# Tuning a minibinder against Spiroplasma RadC

The target was the DNA repair protein RadC from Spiroplasma, or possibly one domain of it.

Target sequence: MKFKDFQNDKKPREKAIKYGIASLTDEELLAIILRTGTKEKNVLLLARDIIDTFKGIENFNQIEFNSLIKIKGIGKSKALELVTCLELTKRIKLVNKQFQYAKIIWPEDVFNLVKDYYEDLKHEHFYLLLLNNQNKLIHQNLLYKGTHDSLKVDIKDILYLAITYRANKIICIHNHPGGDSEASFADLKITQELKKQLKIFEITLLDHIIIGWENYYSINLNKKYLFPIDK

Starting binder, 89 residues: MKTLREIIENKEDLKIAILFPYVAAFAQVAEEIAKELAKKYGLSEEEKIEAQNIVQRLSEGYEEELSEYLDENIDDLAKALLEMLDEME

Here is the predicted structure of the unmutated complex.
């Protein structure tokens, strides 16, 4: 270790205050979140261990609570803080995209809205998009996040949100962590039941989109789409 | 995963298995036509939304008619399909 390492022990918070948060390295950002190191490692070395364990910050969207607590020096408190920050960034991305898009008309508009949120997820996440008659997104809601083999979403929760926010149209979205975007028969059954219930309130289920690894599927159109290779 | 016989023997499952692909095929063709017209005639966002609304209403109408037919005939259809399966065995 060189005298550079001695200078790297300086507080990342002092660097962020003096030069702005954008001046920080990935390790320095993570060090601020972790707050403290251990008796054996300063917080920058601990941050390095996390980044190395997951082979780069680009893989952080795959991090789970249980994988973090296996790292020496990471207890329940630090693991929970990090997972919470990662979840917050996912929600911020979705909200920011929502405000940038004026209208949602076709399945590709839905995919473009949510693609970054669903990248590299290991578990099923069910999202509800609520639209007005002008196809403008007025609300979004995470209804389910878990590890179940089958999707367990209560239609009453969907109806409650659609009516409460006075939606005219809704879109359902979930992912298949195994990578295949084909709808299960259970997906078809819940989609048909939801269409019937929403119709009573004159609410249209525009689509139910299933996200796979490099493809997505429109249940309404019974059509699979490949991710654009826009290179 | 449900077998074909299991689907046929459950009226709700059989109805969904028949209804879904036919309604989806209709919706797919209607969407393609709407997109082609939108592109060819340079439709505004408002006109694209109206085209989608028309597609949704036509699809719902088709679904309602097919659903009513299936409700009235599902027992006869299930019987016929089971007889065909028995002949294949």
């Amino acid at each position: 270790m060189k005298f550079k390492d001695f200078q790297n022990d300086k507080k990342p918070r002092e660097k962020a205050i003096k030069y702005g948060i954008a001046s920080l390295t990935d390790e320095e950002l993570l060090a601020i979140i972790l707050r403290t190191g251990t008796k054996e490692k300063n917080v920058l070395l601990l941050a390095r261990d996390i980044i190395d364990t997951f082979k780069g910050i680009e893989n952080f969207n795959q991090i789970e609570f249980n994988s973090l607590i296996k790292i020496k020096g990471i207890g329940k408190s630090k693991a929970l803080e990090l997972v919470t920050c990662l979840e917050l960034t996912k929600r911020i991305k979705l909200v920011n995209k929502q405000f940038q898009y004026a209208k949602i008309i076709w399945p590709e508009d839905v995919f473009n809205l949510v693609k970054d949120y669903y990248e590299d997820l290991k578990h099923e996440h069910f999202y509800l998009l609520l639209l007005n008659n002008q196809n403008k997104l007025i609300h979004q809601n995470l209804l389910y996040k878990g590890t179940h083999d089958s999707l367990k979403v209560d239609i009453k929760d969907i109806l409650y949100l659609a009516i409460t926010y006075r939606a005219n149209k809704i879109i359902c979205i979930h992912n298949h962590p195994g990578g295949d975007s084909e709808a299960s028969f259970a997906d078809l059954k819940i989609t048909q039941e939801l269409k019937k219930q929403l119709k009573i309130f004159e609410i249209t289920l525009l689509d139910h989109i299933i996200i796979g690894w490099e493809n997505y599927y429109s249940i309404n159109l019974n059509k699979k789409y490949l991710f654009p290779i826009d290179k | 995963m449900k077998t074909l016989r299991e689907i046929i023997e459950n009226k709700e499952d059989l109805k969904i298995a028949i209804l879904f692909p036919y309604v989806a095929a209709f919706a797919q063709v209607a969407e393609e036509i709407a997109k082609e017209l939108a592109k060819k005639y340079g439709l505004s966002e408002e006109e694209k939304i109206e085209a989608q609304n028309i597609v949704q209403r036509l699809s719902e109408g088709y679904e309602e008619e097919l659903s009513e037919y299936l409700d009235e005939n599902i027992d006869d259809l299930a019987k016929a399909l089971l007889e065909m399966l028995d002949e294949m065995e």

The site included a loop carrying K103, I105 and W106, with E108, Q134 and N135 nearby. It also took in a helical face from F185 to K199 and a stretch from I219 to K223. The binder met these surfaces mainly with its second and third helices.

All structures and binding changes here came from computational prediction rather than measurement. Each round mutated the best design so far, called the template.

## Round 1: L19M

Binder residue L19, in helix 2, only grazed the target's Q192. Applied to this binder, L19M was predicted to be severely detrimental to binding.

The variant could not be placed reliably on the target, and so slight a contact does not explain why. Leucine may have supported the binder's own fold.

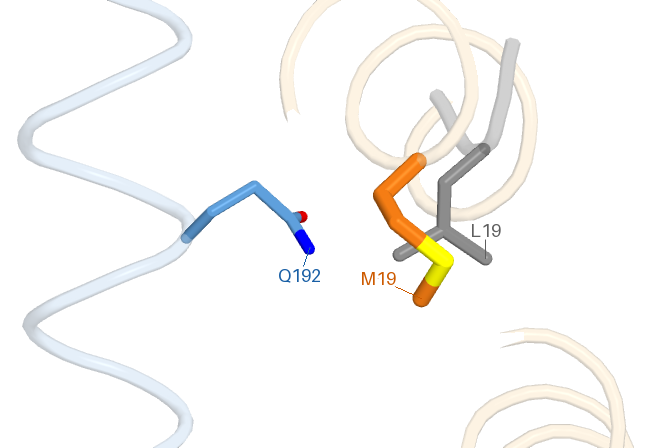
L19M laid onto the earlier pose near Q192, with the old side chain gray, the new one orange and target residues blue. Throughout, dashed lines are the polar contacts of just the one model drawn; the discussion ignores those that don't recur across predictions.

## Round 2: I49E+Q56E

In helix 3, I49 rested against the target's K103, I105, Q134 and N135, while Q56 lay on T204 and L206. The I49E+Q56E variant was predicted to bind far less tightly than the template.

No dependable complex emerged. Burying negative charges beside I105 and L206 was plausibly costly, though the two effects could not be separated.

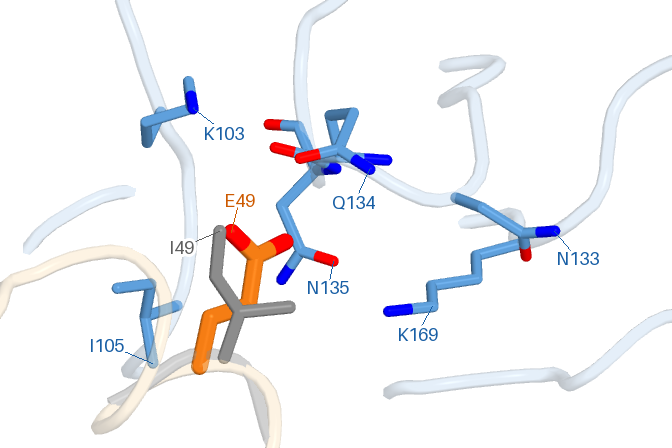
I49E laid onto the earlier pose, among target residues K103, I105, Q134 and N135.

## Round 3: E31D+E63D

E31, in helix 2, touched the target's W106 and L221, close to the similarly charged E108. E63, in helix 3, hydrogen-bonded to Q192 and formed a salt bridge with K195. In predicted binding, E31D+E63D fell far short of the template.

Its placement was uncertain. Aspartate keeps the charge but is one carbon shorter, so lost reach or its poorer fit in helices may have mattered.

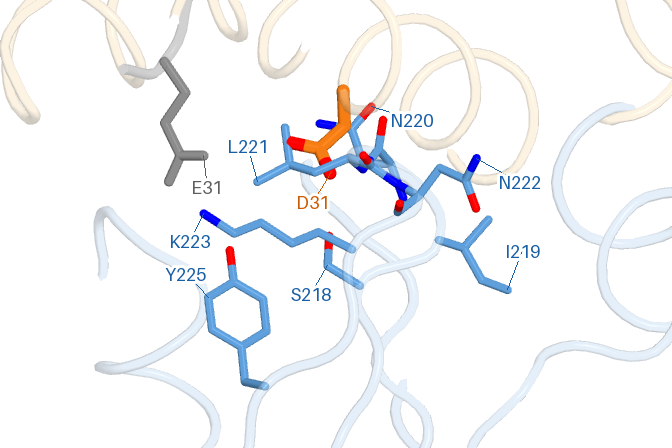
E31D laid onto the earlier pose, near target residues N220, L221 and K223.

## Round 4: D13F+K35I+N53V

In helix 2, D13 lay against the target's F185 and paired with K189, while K35 lay against W106 and paired with E108. N53, in helix 3, hydrogen-bonded to K169. Introducing D13F+K35I+N53V lowered predicted binding sharply.

There was no trustworthy pose to inspect. Hydrophobic side chains cannot make those salt bridges or that hydrogen bond, which probably contributed.

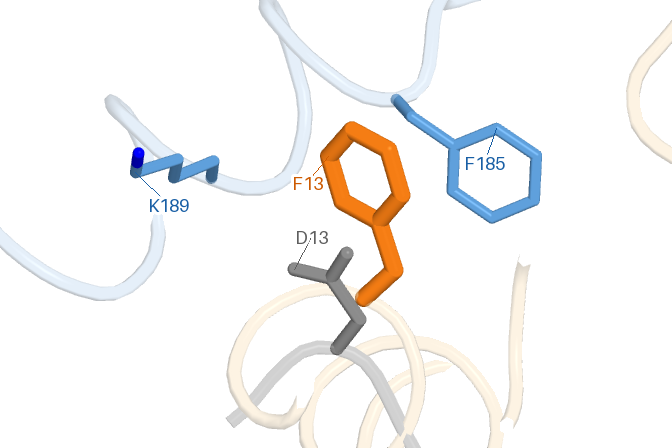
D13F beside target residues F185 and K189.

## Round 5: I49A

Binder I49 sat among the target's loop residues K103, I105, Q134 and N135. I49A left the design a weaker predicted binder.

Alanine kept I105 and N135 but lost K103 and Q134. Nearby, binder Q52 gave up its hydrogen bonds and touched W106, while Q56 gained a hydrogen bond to the target's L205 backbone. A methyl group was probably too small to fill the space between the loops.

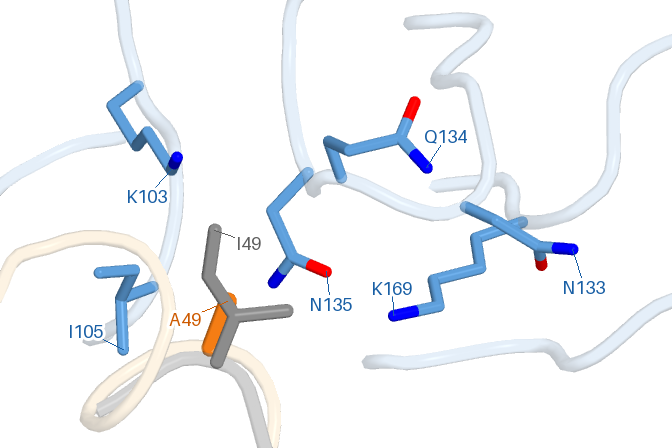
I49A among target residues K103, I105, Q134 and N135.

## Round 6: D13E+A27R

Binder D13 contacted F185 and formed a salt bridge with K189, while A27, also in helix 2, just brushed the target's N220 and L221. Together, D13E+A27R was predicted to be detrimental to binding.

R27 settled against N220 and L221, but E13 scarcely reached F185, and K189 paired with binder E12 instead. Either the disturbed fit at position 13 or the bulk at 27 could have been responsible.

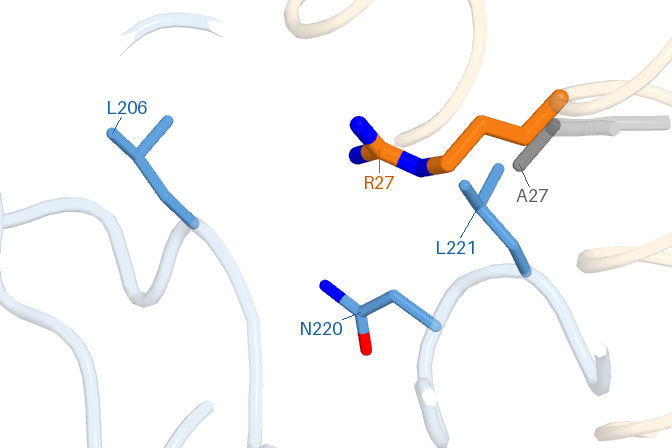
A27R near target residues L206, N220 and L221.

## Round 7: Q28R+E45D+I49V

Q28, in helix 2, hydrogen-bonded to the target's L221 backbone and touched K223. In helix 3, E45 leaned on K103, and I49 on K103, I105, Q134 and N135. The Q28R+E45D+I49V variant was predicted to bind more tightly than the starting design and replaced it as the template.

R28 hydrogen-bonded to the backbones of both L221 and N222 and lay along L221 and K223. D45 still touched K103, and V49 kept all the old partners except K103. Arginine's long reach and multiple hydrogen-bond donors offer a likely explanation, but no mutation was tested alone.

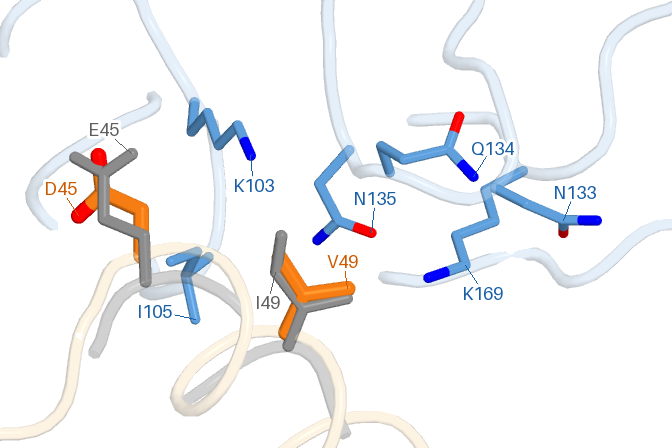
I49V and E45D near target residues K103, I105, Q134 and N135.

## Round 8: Q52M

Q52, in helix 3, hydrogen-bonded to the target's N135 and the I105 backbone, and rested on I105 and L206. The Q52M variant outperformed the template in modelled binding and was carried forward.

Methionine exchanged those contacts for packing against W106. Its flexible, sulfur-containing side chain suits aromatic rings. The old hydrogen bonds may have been worth little, since polar groups must shed water to form them.

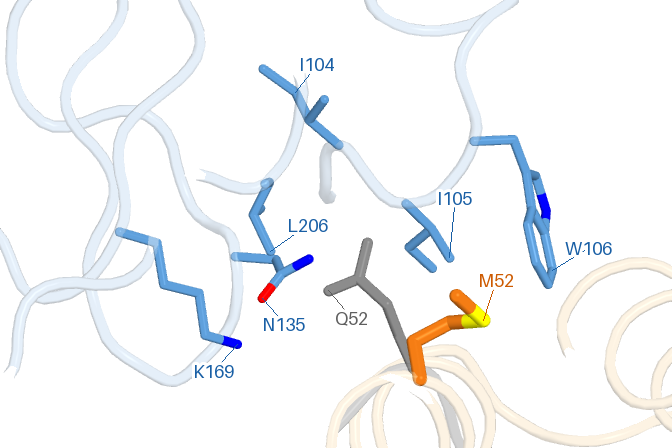
Q52M among target residues I105, W106, N135 and L206.

## Round 9: A27R+K35E

Binder A27 lay just within reach of N220 and L221, while K35 touched the target's W106 and paired with E108. Introducing A27R+K35E lowered predicted binding.

R27 met L221, and E35 kept W106 but lost the salt bridge. Binder E31 and K48 also slipped off W106, and binder E32 lost a salt bridge with K223. An acid near E108 was probably unfavorable, although A27R had now appeared in two weaker variants.

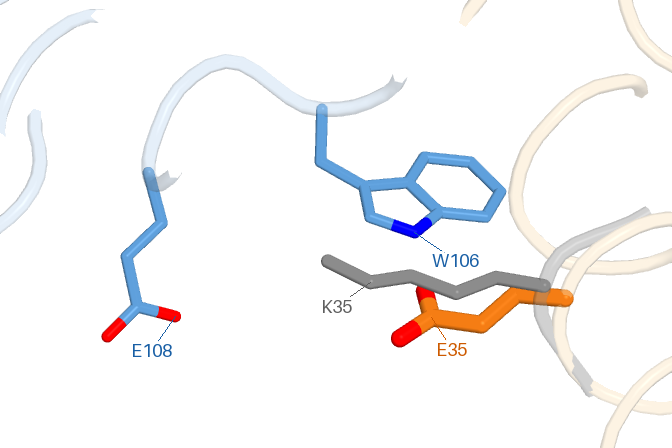
K35E beside target residues W106 and E108.

## Round 10: K48F

K48, in helix 3, lay across the target's I105 and W106. K48F made the design a much weaker binder in the prediction.

Phenylalanine touched the same residues, but contacts shifted elsewhere. Binder E32 and K35 lost their salt bridges and R28 left K223, while I16 gained L188 and N53 hydrogen-bonded to the N133 backbone. The rigid ring may have nudged the whole binder out of its favored position.

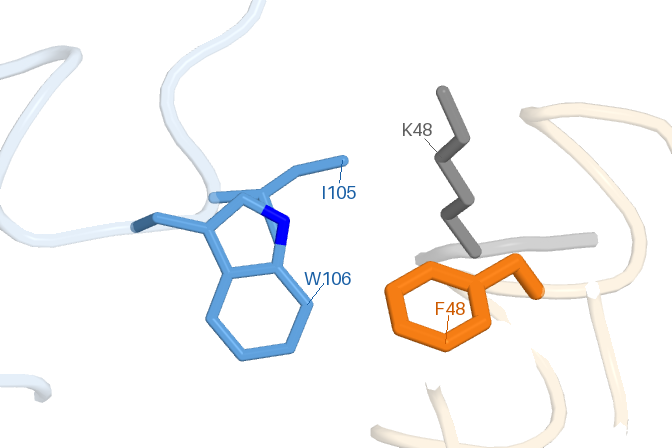
K48F beside target residues I105 and W106.

## Round 11: I16E+F20N+K35F

Along helix 2, I16 contacted the target's F185 and K189, F20 nestled among L188, I219 and N222, and K35 engaged W106 and E108. Applied to the template, I16E+F20N+K35F was predicted to be highly detrimental.

No convincing bound arrangement was found. Making a hydrophobic patch polar while also removing a salt bridge probably took away too much support.

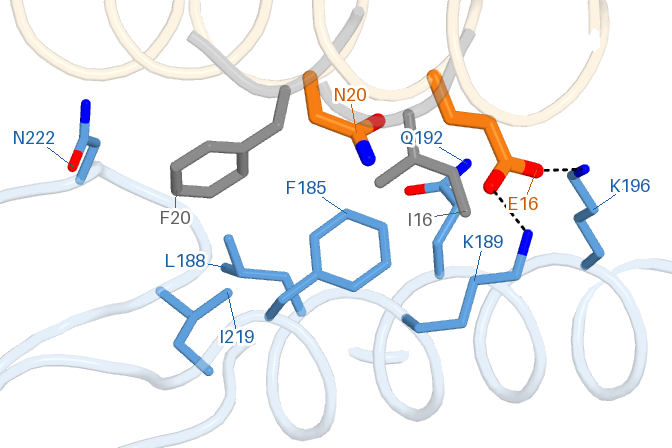
I16E and F20N near target residues F185, L188, K189, I219 and N222.

## Round 12: D13Y+M52L

Binder D13 touched F185 and held its salt bridge with K189, while M52 rested on the target's W106. The D13Y+M52L variant was expected to bind far less tightly than the template.

Y13 kept only F185, leaving K189 to binder E12. L52 still met W106, but binder K48 lost that contact, and E31 came close to the target's negative E108. Losing the aspartate, crowding W106 with a branched side chain, or both could explain the drop.

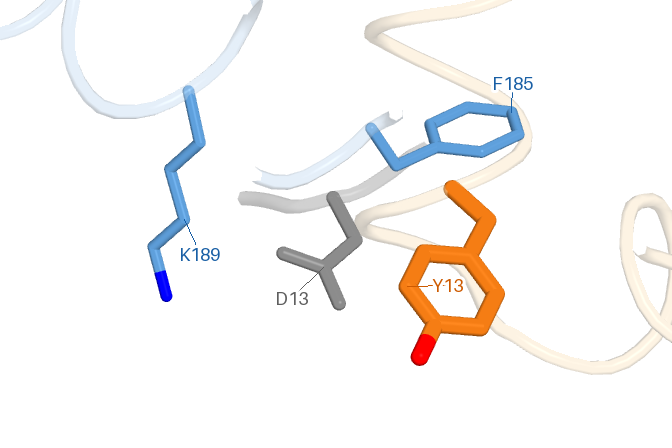
D13Y beside target residues F185 and K189.

## Round 13: E31H+K35R

Binder E31 touched W106 and L221, and K35, a helical turn away, touched W106 and paired with the target's E108. The computed binding of E31H+K35R surpassed the template's, and this variant became the new template.

H31 retained only L221, while R35 kept both the W106 contact and the salt bridge. With no new partners, the contacts alone do not explain the gain. Removing an acid near E108 may have helped, as may arginine's flat, charged end beside tryptophan.

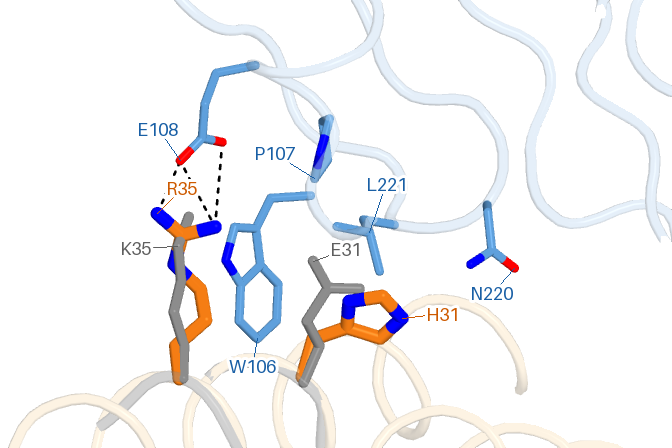
E31H and K35R near target residues W106, E108 and L221.

## Round 14: Q56H

In this template, Q56 on helix 3 touched the target's T204. Introducing Q56H left predicted binding about the same, and the template kept glutamine.

Histidine leaned on L206 instead, apparently trading one modest contact for another of similar value.

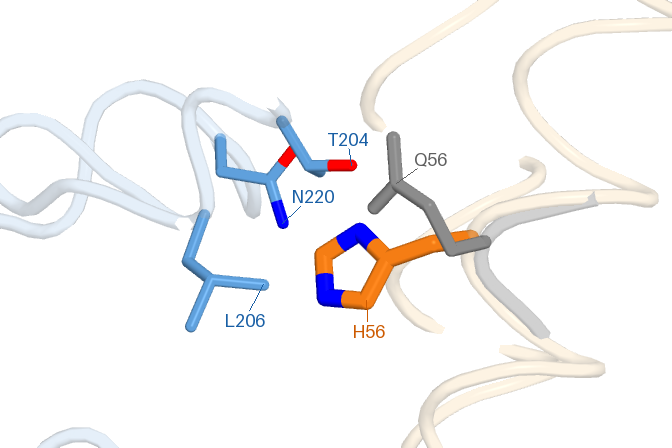
Q56H near target residues T204, L206 and N220.

## Round 15: D13F+D45E

Binder D13 still engaged F185 and K189, and D45 now rested on the target's I105. D13F+D45E left the design a weaker predicted binder.

F13 touched F185 but lost K189, while E45 moved to K103. An aromatic contact probably did not repay the missing salt bridge, though the reversal at position 45 may also have contributed.

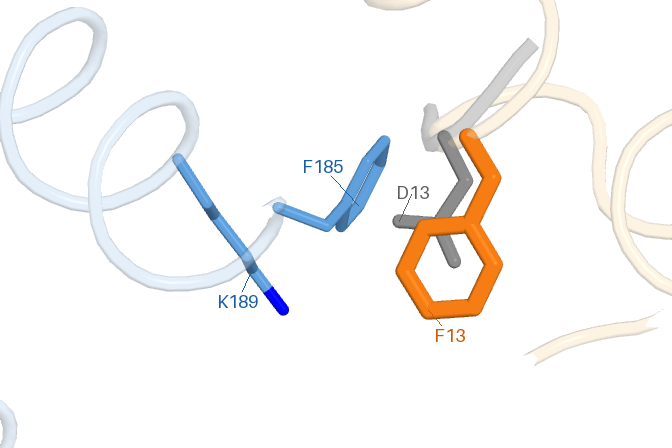
D13F beside target residues F185 and K189.

## Round 16: F20N+D45K+E63R

Binder F20 sat among the target's L188, I219 and N222, D45 touched I105, and E63 bonded with Q192 and K195. Applied together, F20N+D45K+E63R was predicted to be strongly detrimental to binding.

N20 made only glancing contact with L188 and I219, and K45 lay against K103. R63 kept the Q192 hydrogen bond but put a positive charge beside K195. Lost hydrophobic packing and charge repulsion probably combined.

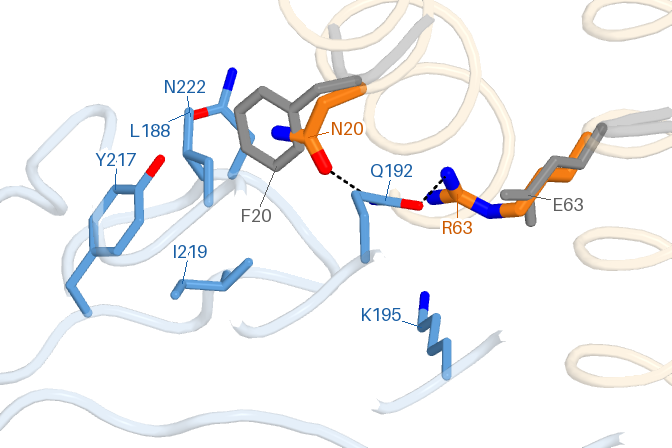
F20N and E63R near target residues L188, Q192, K195 and I219.

## The best design and what RadC wants

The best design came from round 13 and carried Q28R+E31H+K35R+E45D+I49V+Q52M. It was predicted to bind far better than the starting design, with a confidently modelled interface.

Final sequence: MKTLREIIENKEDLKIAILFPYVAAFARVAHEIARELAKKYGLSDEEKVEAMNIVQRLSEGYEEELSEYLDENIDDLAKALLEMLDEME

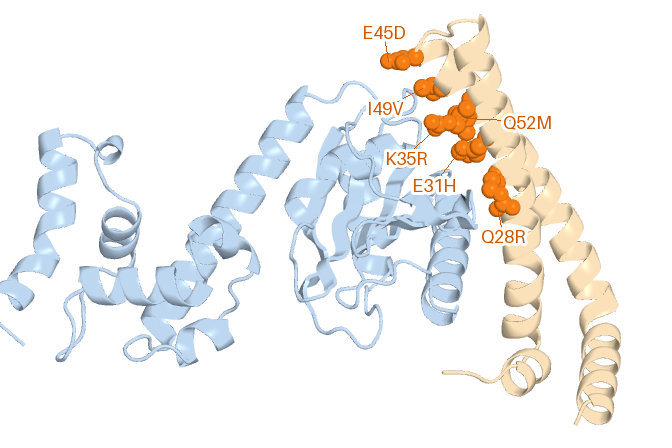
The whole final complex, with the target pale blue, the binder pale orange and side chains that differ from the start as orange spheres.

Around the target's I105 and W106, the predictions favored methionine at binder position 52, the only gain traced to a single mutation. They also favored lysine over phenylalanine at 48, and valine or isoleucine at 49. Within combinations, they favored arginine at 28 to reach the L221 and N222 backbones, histidine at 31, arginine at 35 facing E108, and aspartate at 45. Position 56 accepted glutamine or histidine.

Elsewhere, the better designs kept hydrophobic I16 and F20 against the target's F185, L188 and I219. They also kept acidic D13, E32, E63 and E64 opposite K189, K223, K195 and K199, respectively, although none of these binder residues was tested alone.

The predictions argued directly against methionine at 19, phenylalanine at 48 and alanine at 49. With less certainty, because the mutations came in groups, they disfavored replacing D13, placing arginine at 27, making the hydrophobic contacts polar, and shortening or reversing the charged side chains in salt bridges.